Student: The target is a peroxiredoxin from Pyrobaculum, or possibly one domain of it.

Its sequence is: MAKVAVVVVSDDEKFDLALMFAYRSYINKRFSDLKVLFFGPSQRRLAKLEGENLKILSELVQAGVVDSACVRYAENWGLSEEITKRGVRLASFGERLAALLNDGYYTITF

The starting minibinder is: NALREVEELTKSSENRQLYIFFKFYAKGLGLGDKSEEFFAKMFAKIMKENEGKSSDAVQRAINKALPAEAKAVKAAQ

Backbone model:
């Protein structure tokens, strides 16, 4: 089974699709490992996430599926506190993605 | 004593970032009313239980432990 890294860039409907894809993939055990990384515009939506999507995010966070959000973007846009309150750690996107790719993960970008 | 232990642990930049994350996430889960001693004891326990493990493993332990604690606190109310 593949190891998959879901990279979420979009702050529109594709964000919701990414979250749903990750959730269903996790629940149905589609991959040997699953990670979600937030990078760029998606972090603005992440910082304001509420309702059902926040419940889904929280479950993925507790399951260890959510890897990180980009620290530089979060700092530049003032999102660090709201992202961290939602249980998403801040890290270098380049370093995290490279580590996953070097460990054999496939990427899917939304 | 836990406060001193956390002070020593957080001399490293890596552990300091983990502790900062721990406290913000705890606040987001509704544990913001807890004392500094409570946070220090819980963080120190997590670090001891995961001694020698990667920062990623400790991160996952935090993401599991804090929601469980928040749920337990709410159930006791």

Where does the binder sit?

Tutor: Its helix 2 lies against target E81, T84 and R86 through R89, while its helix 4 reaches target V61, Q62, G64, R89 and R96. All structures and binding effects here are computed, not measured. Each mutant is built on, and compared with, the best design so far, called the reference.

Student: Binder L18, on helix 2, has no stable contact with the target. What does L18F do?

Tutor: The modelled interaction gets stronger, and this mutant becomes the reference. F18 has no stable contact either, so the contacts don't explain the gain.

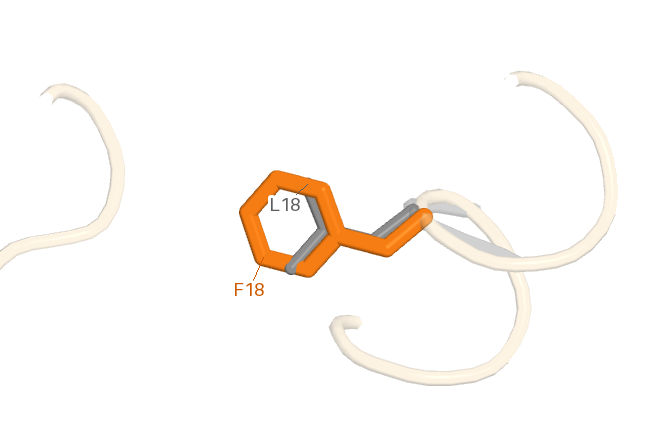
L18F, with the old side chain gray and the new one orange; target residues, blue in close-ups, are too distant to appear here. Each close-up shows one of several predicted models, with close polar atoms joined by dashes; the discussion ignores those that don't recur across predictions.

Student: Binder N63, on helix 4, rests against target V61. What about N63R?

Tutor: It makes the modelled interaction much weaker, so N63 stays. The mutant cannot be placed reliably on the target; perhaps arginine is too long to fit.

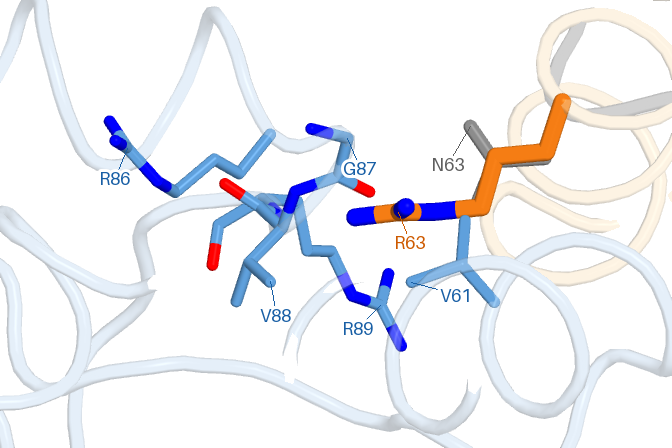
N63R laid onto the reference pose, with target V61 and R86 through R89.

Student: Binder F24 leans on target E81 and T84. What happens with F24G?

Tutor: The modelled interaction strengthens, and the reference is now L18F/F24G. G24 only grazes target T84 and K85, but binder Y25 gains a backbone-to-backbone hydrogen bond with target T84, and binder F18 meets target R89. Binder D56 trades its salt bridge with target R89 for one with K35. Removing the ring may let helix 2 settle closer.

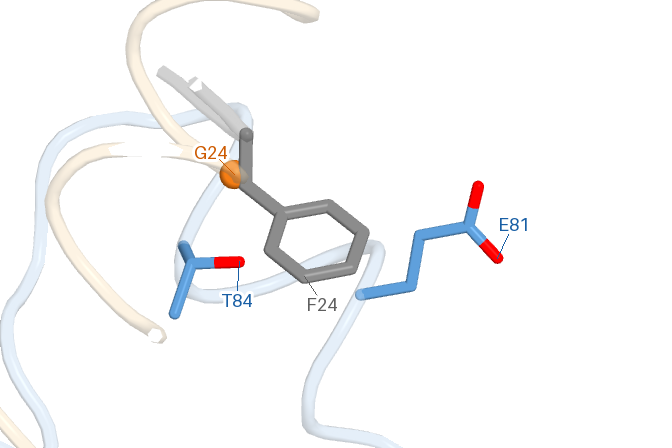
F24G beside target E81 and T84.

Student: In this reference, binder N63 hydrogen-bonds to the backbone of target V61. How does N63R fare here?

Tutor: The modelled interaction is far weaker. R63 touches target V61 and bonds to the backbone of V66 and G87, but binder Q59 loses its own bond to V66, and binder F18 leaves target R89. Arginine seems to make room at its neighbours' expense.

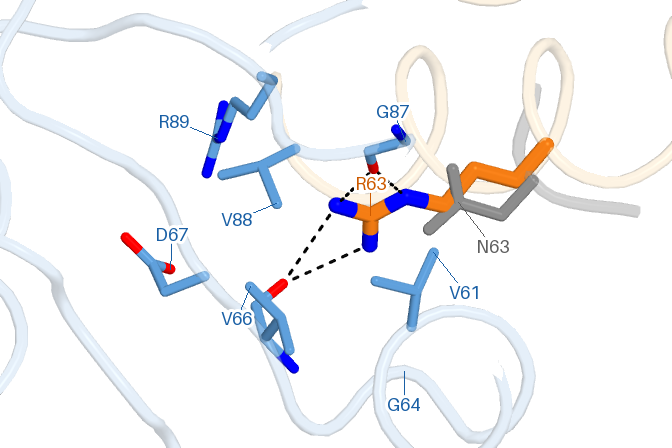
N63R among target V61, G64, V66, G87 and R89.

Student: Binder R60 lies near target K35, touches G64 and hydrogen-bonds to the backbone of A63 and G64. And R60K?

Tutor: That weakens the modelled interaction, so R60 remains. K60 holds no lasting contact, and binder Q59 loses its bonds to the target backbone. Lysine keeps the charge, but probably cannot replace arginine's spread of hydrogen-bond donors.

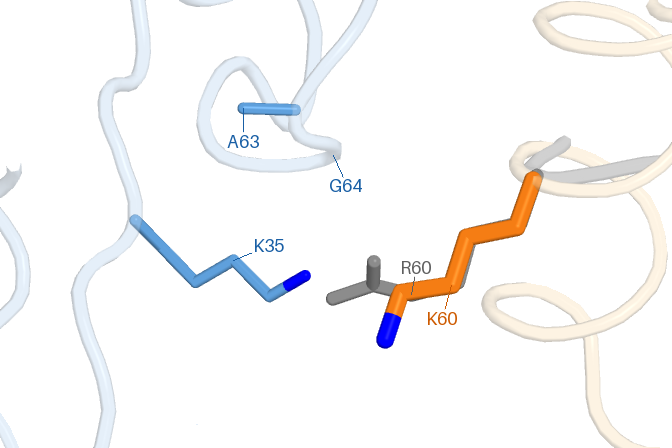
R60K with target K35, A63 and G64.

Student: Besides its backbone bond to target T84, binder Y25 lies against target R86 and G87. What does Y25S change?

Tutor: The modelled interaction is about the same, and the reference keeps Y25. S25 retains the backbone bond, suggesting that the ring is dispensable. Elsewhere, binder Q17 reaches target V71, while helix 4 loses some hydrogen bonding to the target.

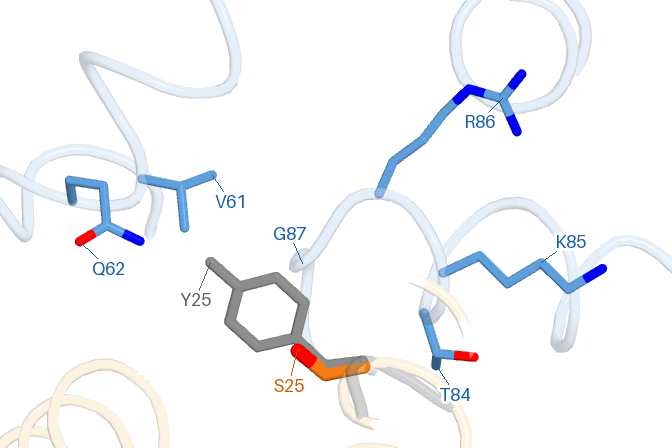
Y25S near target V61, T84, R86 and G87.

Student: Binder G28, on helix 2, just brushes target K85. What comes of G28Y?

Tutor: A much weaker modelled interaction, so the glycine stays. No dependable binding arrangement emerges. There may be no space for a large ring where this helix passes the target.

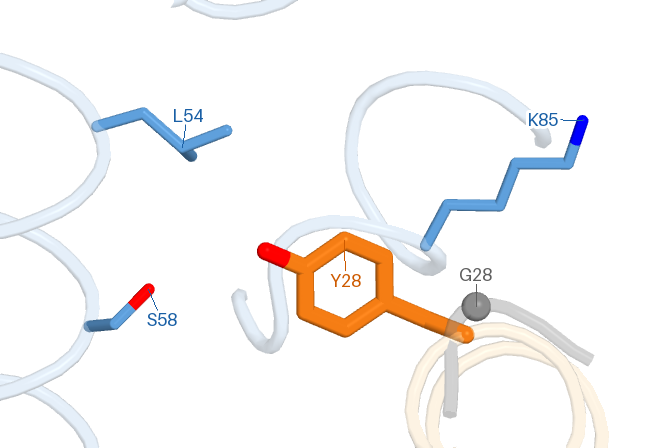
G28Y with target L54, S58 and K85.

Student: Binder F21 nestles against target T84, G87, V88 and R89. How about F21W?

Tutor: With this substitution the modelled interaction gets stronger, making L18F/F21W/F24G the reference. W21 keeps those contacts and adds a hydrogen bond to the backbone of target G87, plausibly through the ring NH that phenylalanine lacks. Target R89 also gains a salt bridge with binder E14 and a hydrogen bond with binder S55, which may contribute.

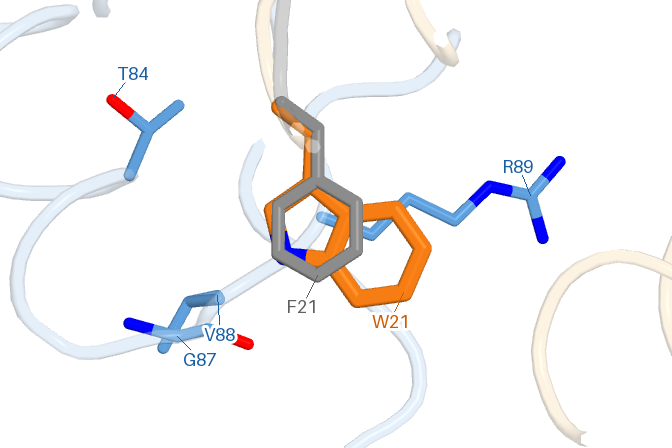
F21W against target T84, G87, V88 and R89.

Student: Binder K45, on helix 3, has no regular partner on the target. Does K45R matter?

Tutor: The modelled interaction is essentially unchanged, and K45 is kept. R45 finds no partner either, as expected for a position away from the interface.

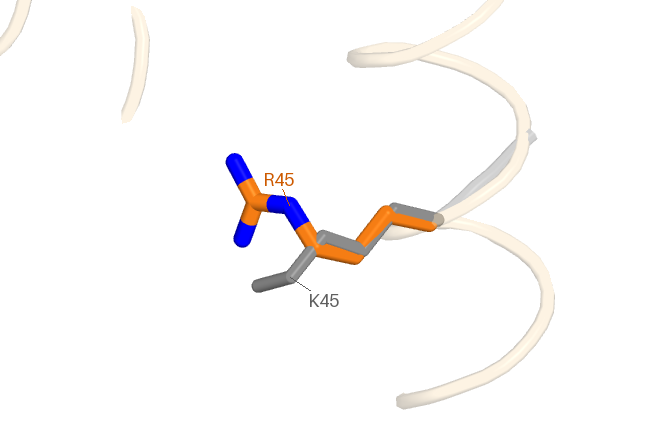
K45R, with no target residue near enough to draw.

Student: With W21 in place, binder N63 only skims target V61 and G64. What does N63R do now?

Tutor: Again the modelled interaction weakens sharply. R63 touches target G64, but binder E14 and F18 lose target R89, and binder W21 loses target V88. Light contact apparently doesn't mean there is room for a long, charged side chain.

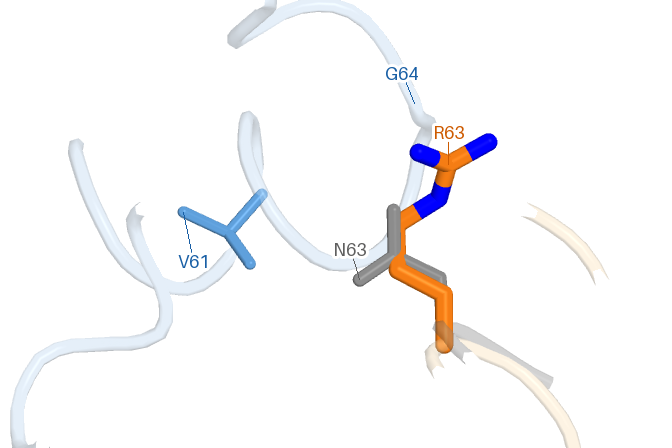
N63R beside target V61 and G64.

Student: Binder W21 covers target T84 and G87 through R89, bonding to the G87 backbone. What about W21N?

Tutor: The modelled interaction gets weaker, so W21 stays. N21 contacts target R89 and L90, bonding to the L90 backbone, but gives up T84, G87 and V88. A small polar group probably cannot make up for the broad aromatic surface.

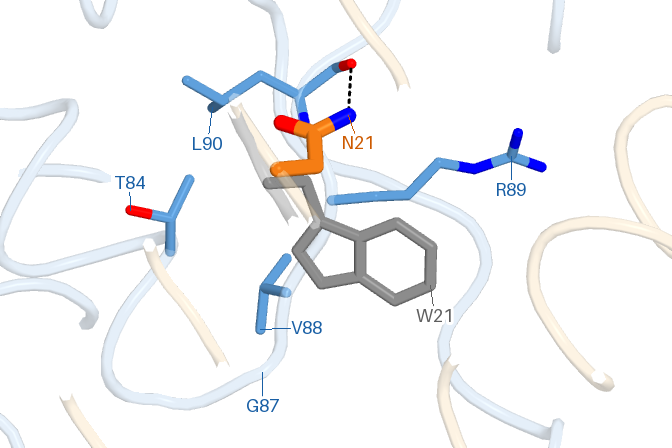
W21N with target T84 and G87 through L90.

Student: Binder D56 forms a salt bridge with target R96 but sits near the similarly charged target D67. And D56T?

Tutor: It leaves the modelled interaction roughly level and isn't carried forward. T56 makes only glancing contact with target K35 and R96. Losing an attraction and a repulsion together may cancel out.

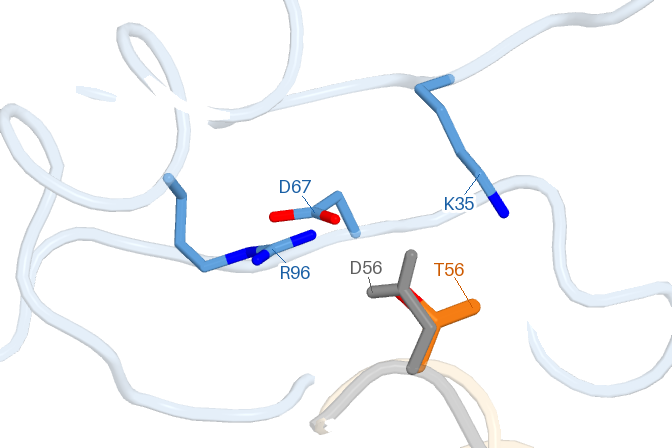
D56T near target K35, D67 and R96.

Student: Binder Y25 now rests on target V61 and G87, keeping its backbone bond to T84. How does Y25I do?

Tutor: The modelled interaction becomes far weaker, and Y25 remains. The mutant's placement is too uncertain to read contacts from. Since serine was tolerated in an earlier reference, ring loss alone is an unlikely cause; isoleucine's branch next to the backbone may obstruct a close approach.

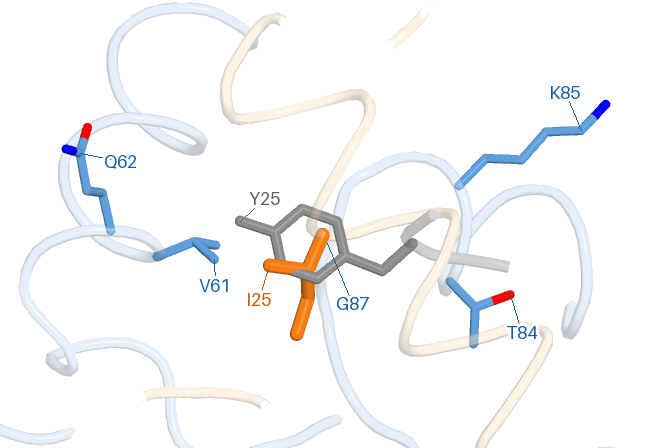
Y25I among target V61, Q62, T84, K85 and G87.

Student: Binder Q59 hydrogen-bonds to the backbone of target V66 and D67, and both lies along and bonds to target R89. What follows from Q59T?

Tutor: A weaker modelled interaction, so Q59 is retained. T59 scarcely reaches target R89, and the backbone bonds vanish. Threonine is probably too short to span the gap.

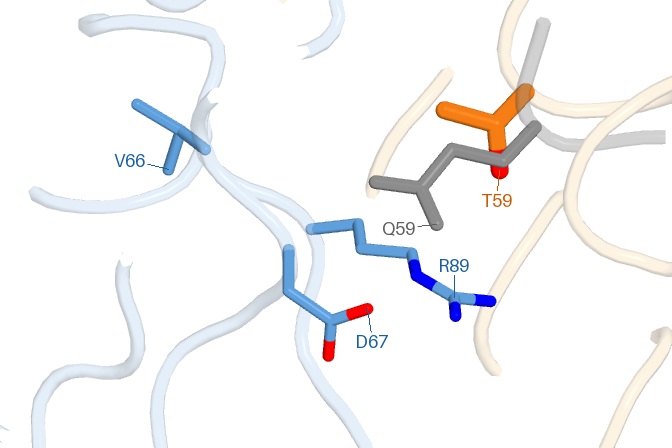
Q59T with target V66, D67 and R89.

Student: Binder S55 hydrogen-bonds to target R89. What happens with S55W?

Tutor: The modelled interaction weakens greatly, and the serine stays. W55 lies against target R89 and R96, whose salt bridges to binder E14 and D56, respectively, disappear. Its bulk likely disrupts those pairings.

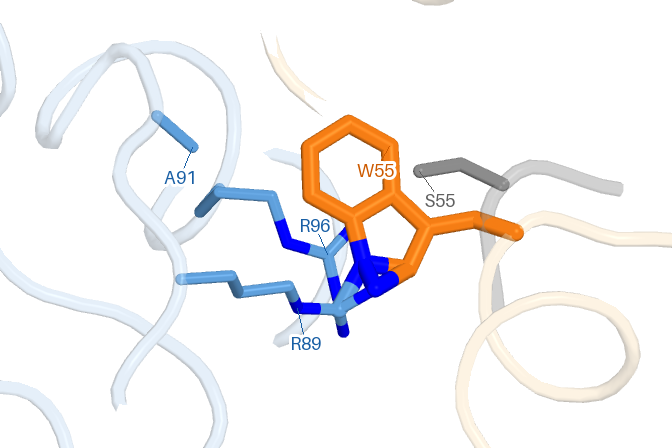
S55W beside target R89, A91 and R96.

Student: Binder Q17, on helix 2, touches target V71. What does Q17D do?

Tutor: The modelled interaction gets stronger, and the substitution joins the reference. D17 sits near target E75, a like charge, so its own contacts don't explain the result. Binder N63 regains its hydrogen bond to the backbone of target V61, which could reflect a helpful shift.

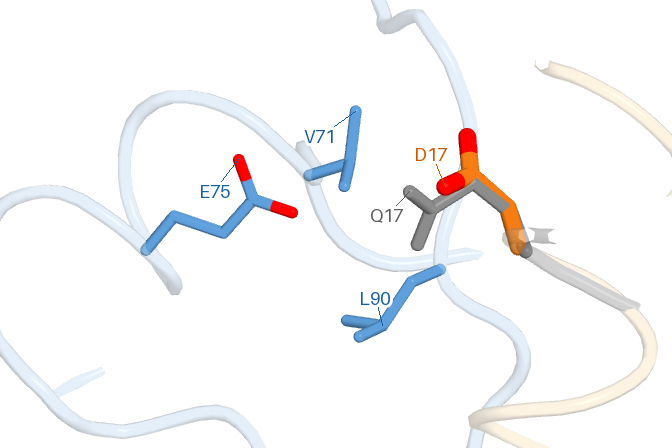
Q17D near target V71, E75 and L90.

Student: Which design comes out best overall?

Tutor: Q17D/L18F/F21W/F24G, with a confidently predicted interface and a modelled interaction far stronger than at the start.

Its sequence is: NALREVEELTKSSENRDFYIWFKGYAKGLGLGDKSEEFFAKMFAKIMKENEGKSSDAVQRAINKALPAEAKAVKAAQ

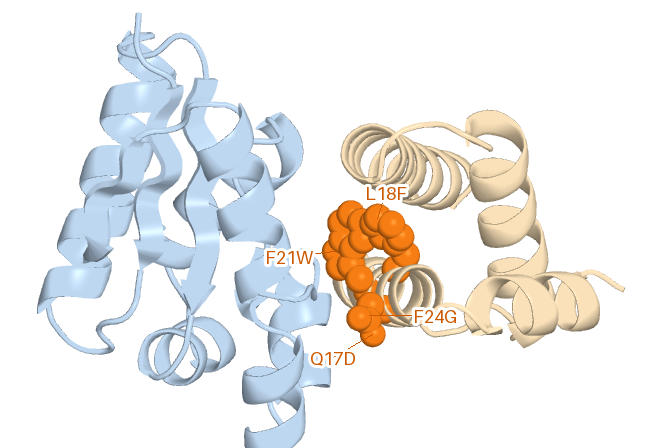
The final complex, with the target pale blue, the binder pale orange and the side chains that differ from the start as orange spheres.

Student: So what does this target want from a binder?

Tutor: The predictions favor close packing and hydrogen bonds to exposed target backbone, around T84 to G87 and V61 to D67. On binder helix 2, that means a broad aromatic with a donor, W21, and glycine rather than a ring at positions 24 and 28. Position 25 bonds through its backbone and accepts tyrosine or serine. D17 and F18 are favored too, for less clear reasons.

On binder helix 4, they favor Q59 for its polar reach, R60 over lysine, and compact N63 and S55. Target R89 is a hub for binder E14, F18, W21 and Q59, while binder position 56 tolerates losing its charge.

They disfavor arginine at binder position 63, isoleucine at 25, large rings at 28 or 55, and short side chains at 21 or 59. New contacts seem to help little when they displace the network around target R89.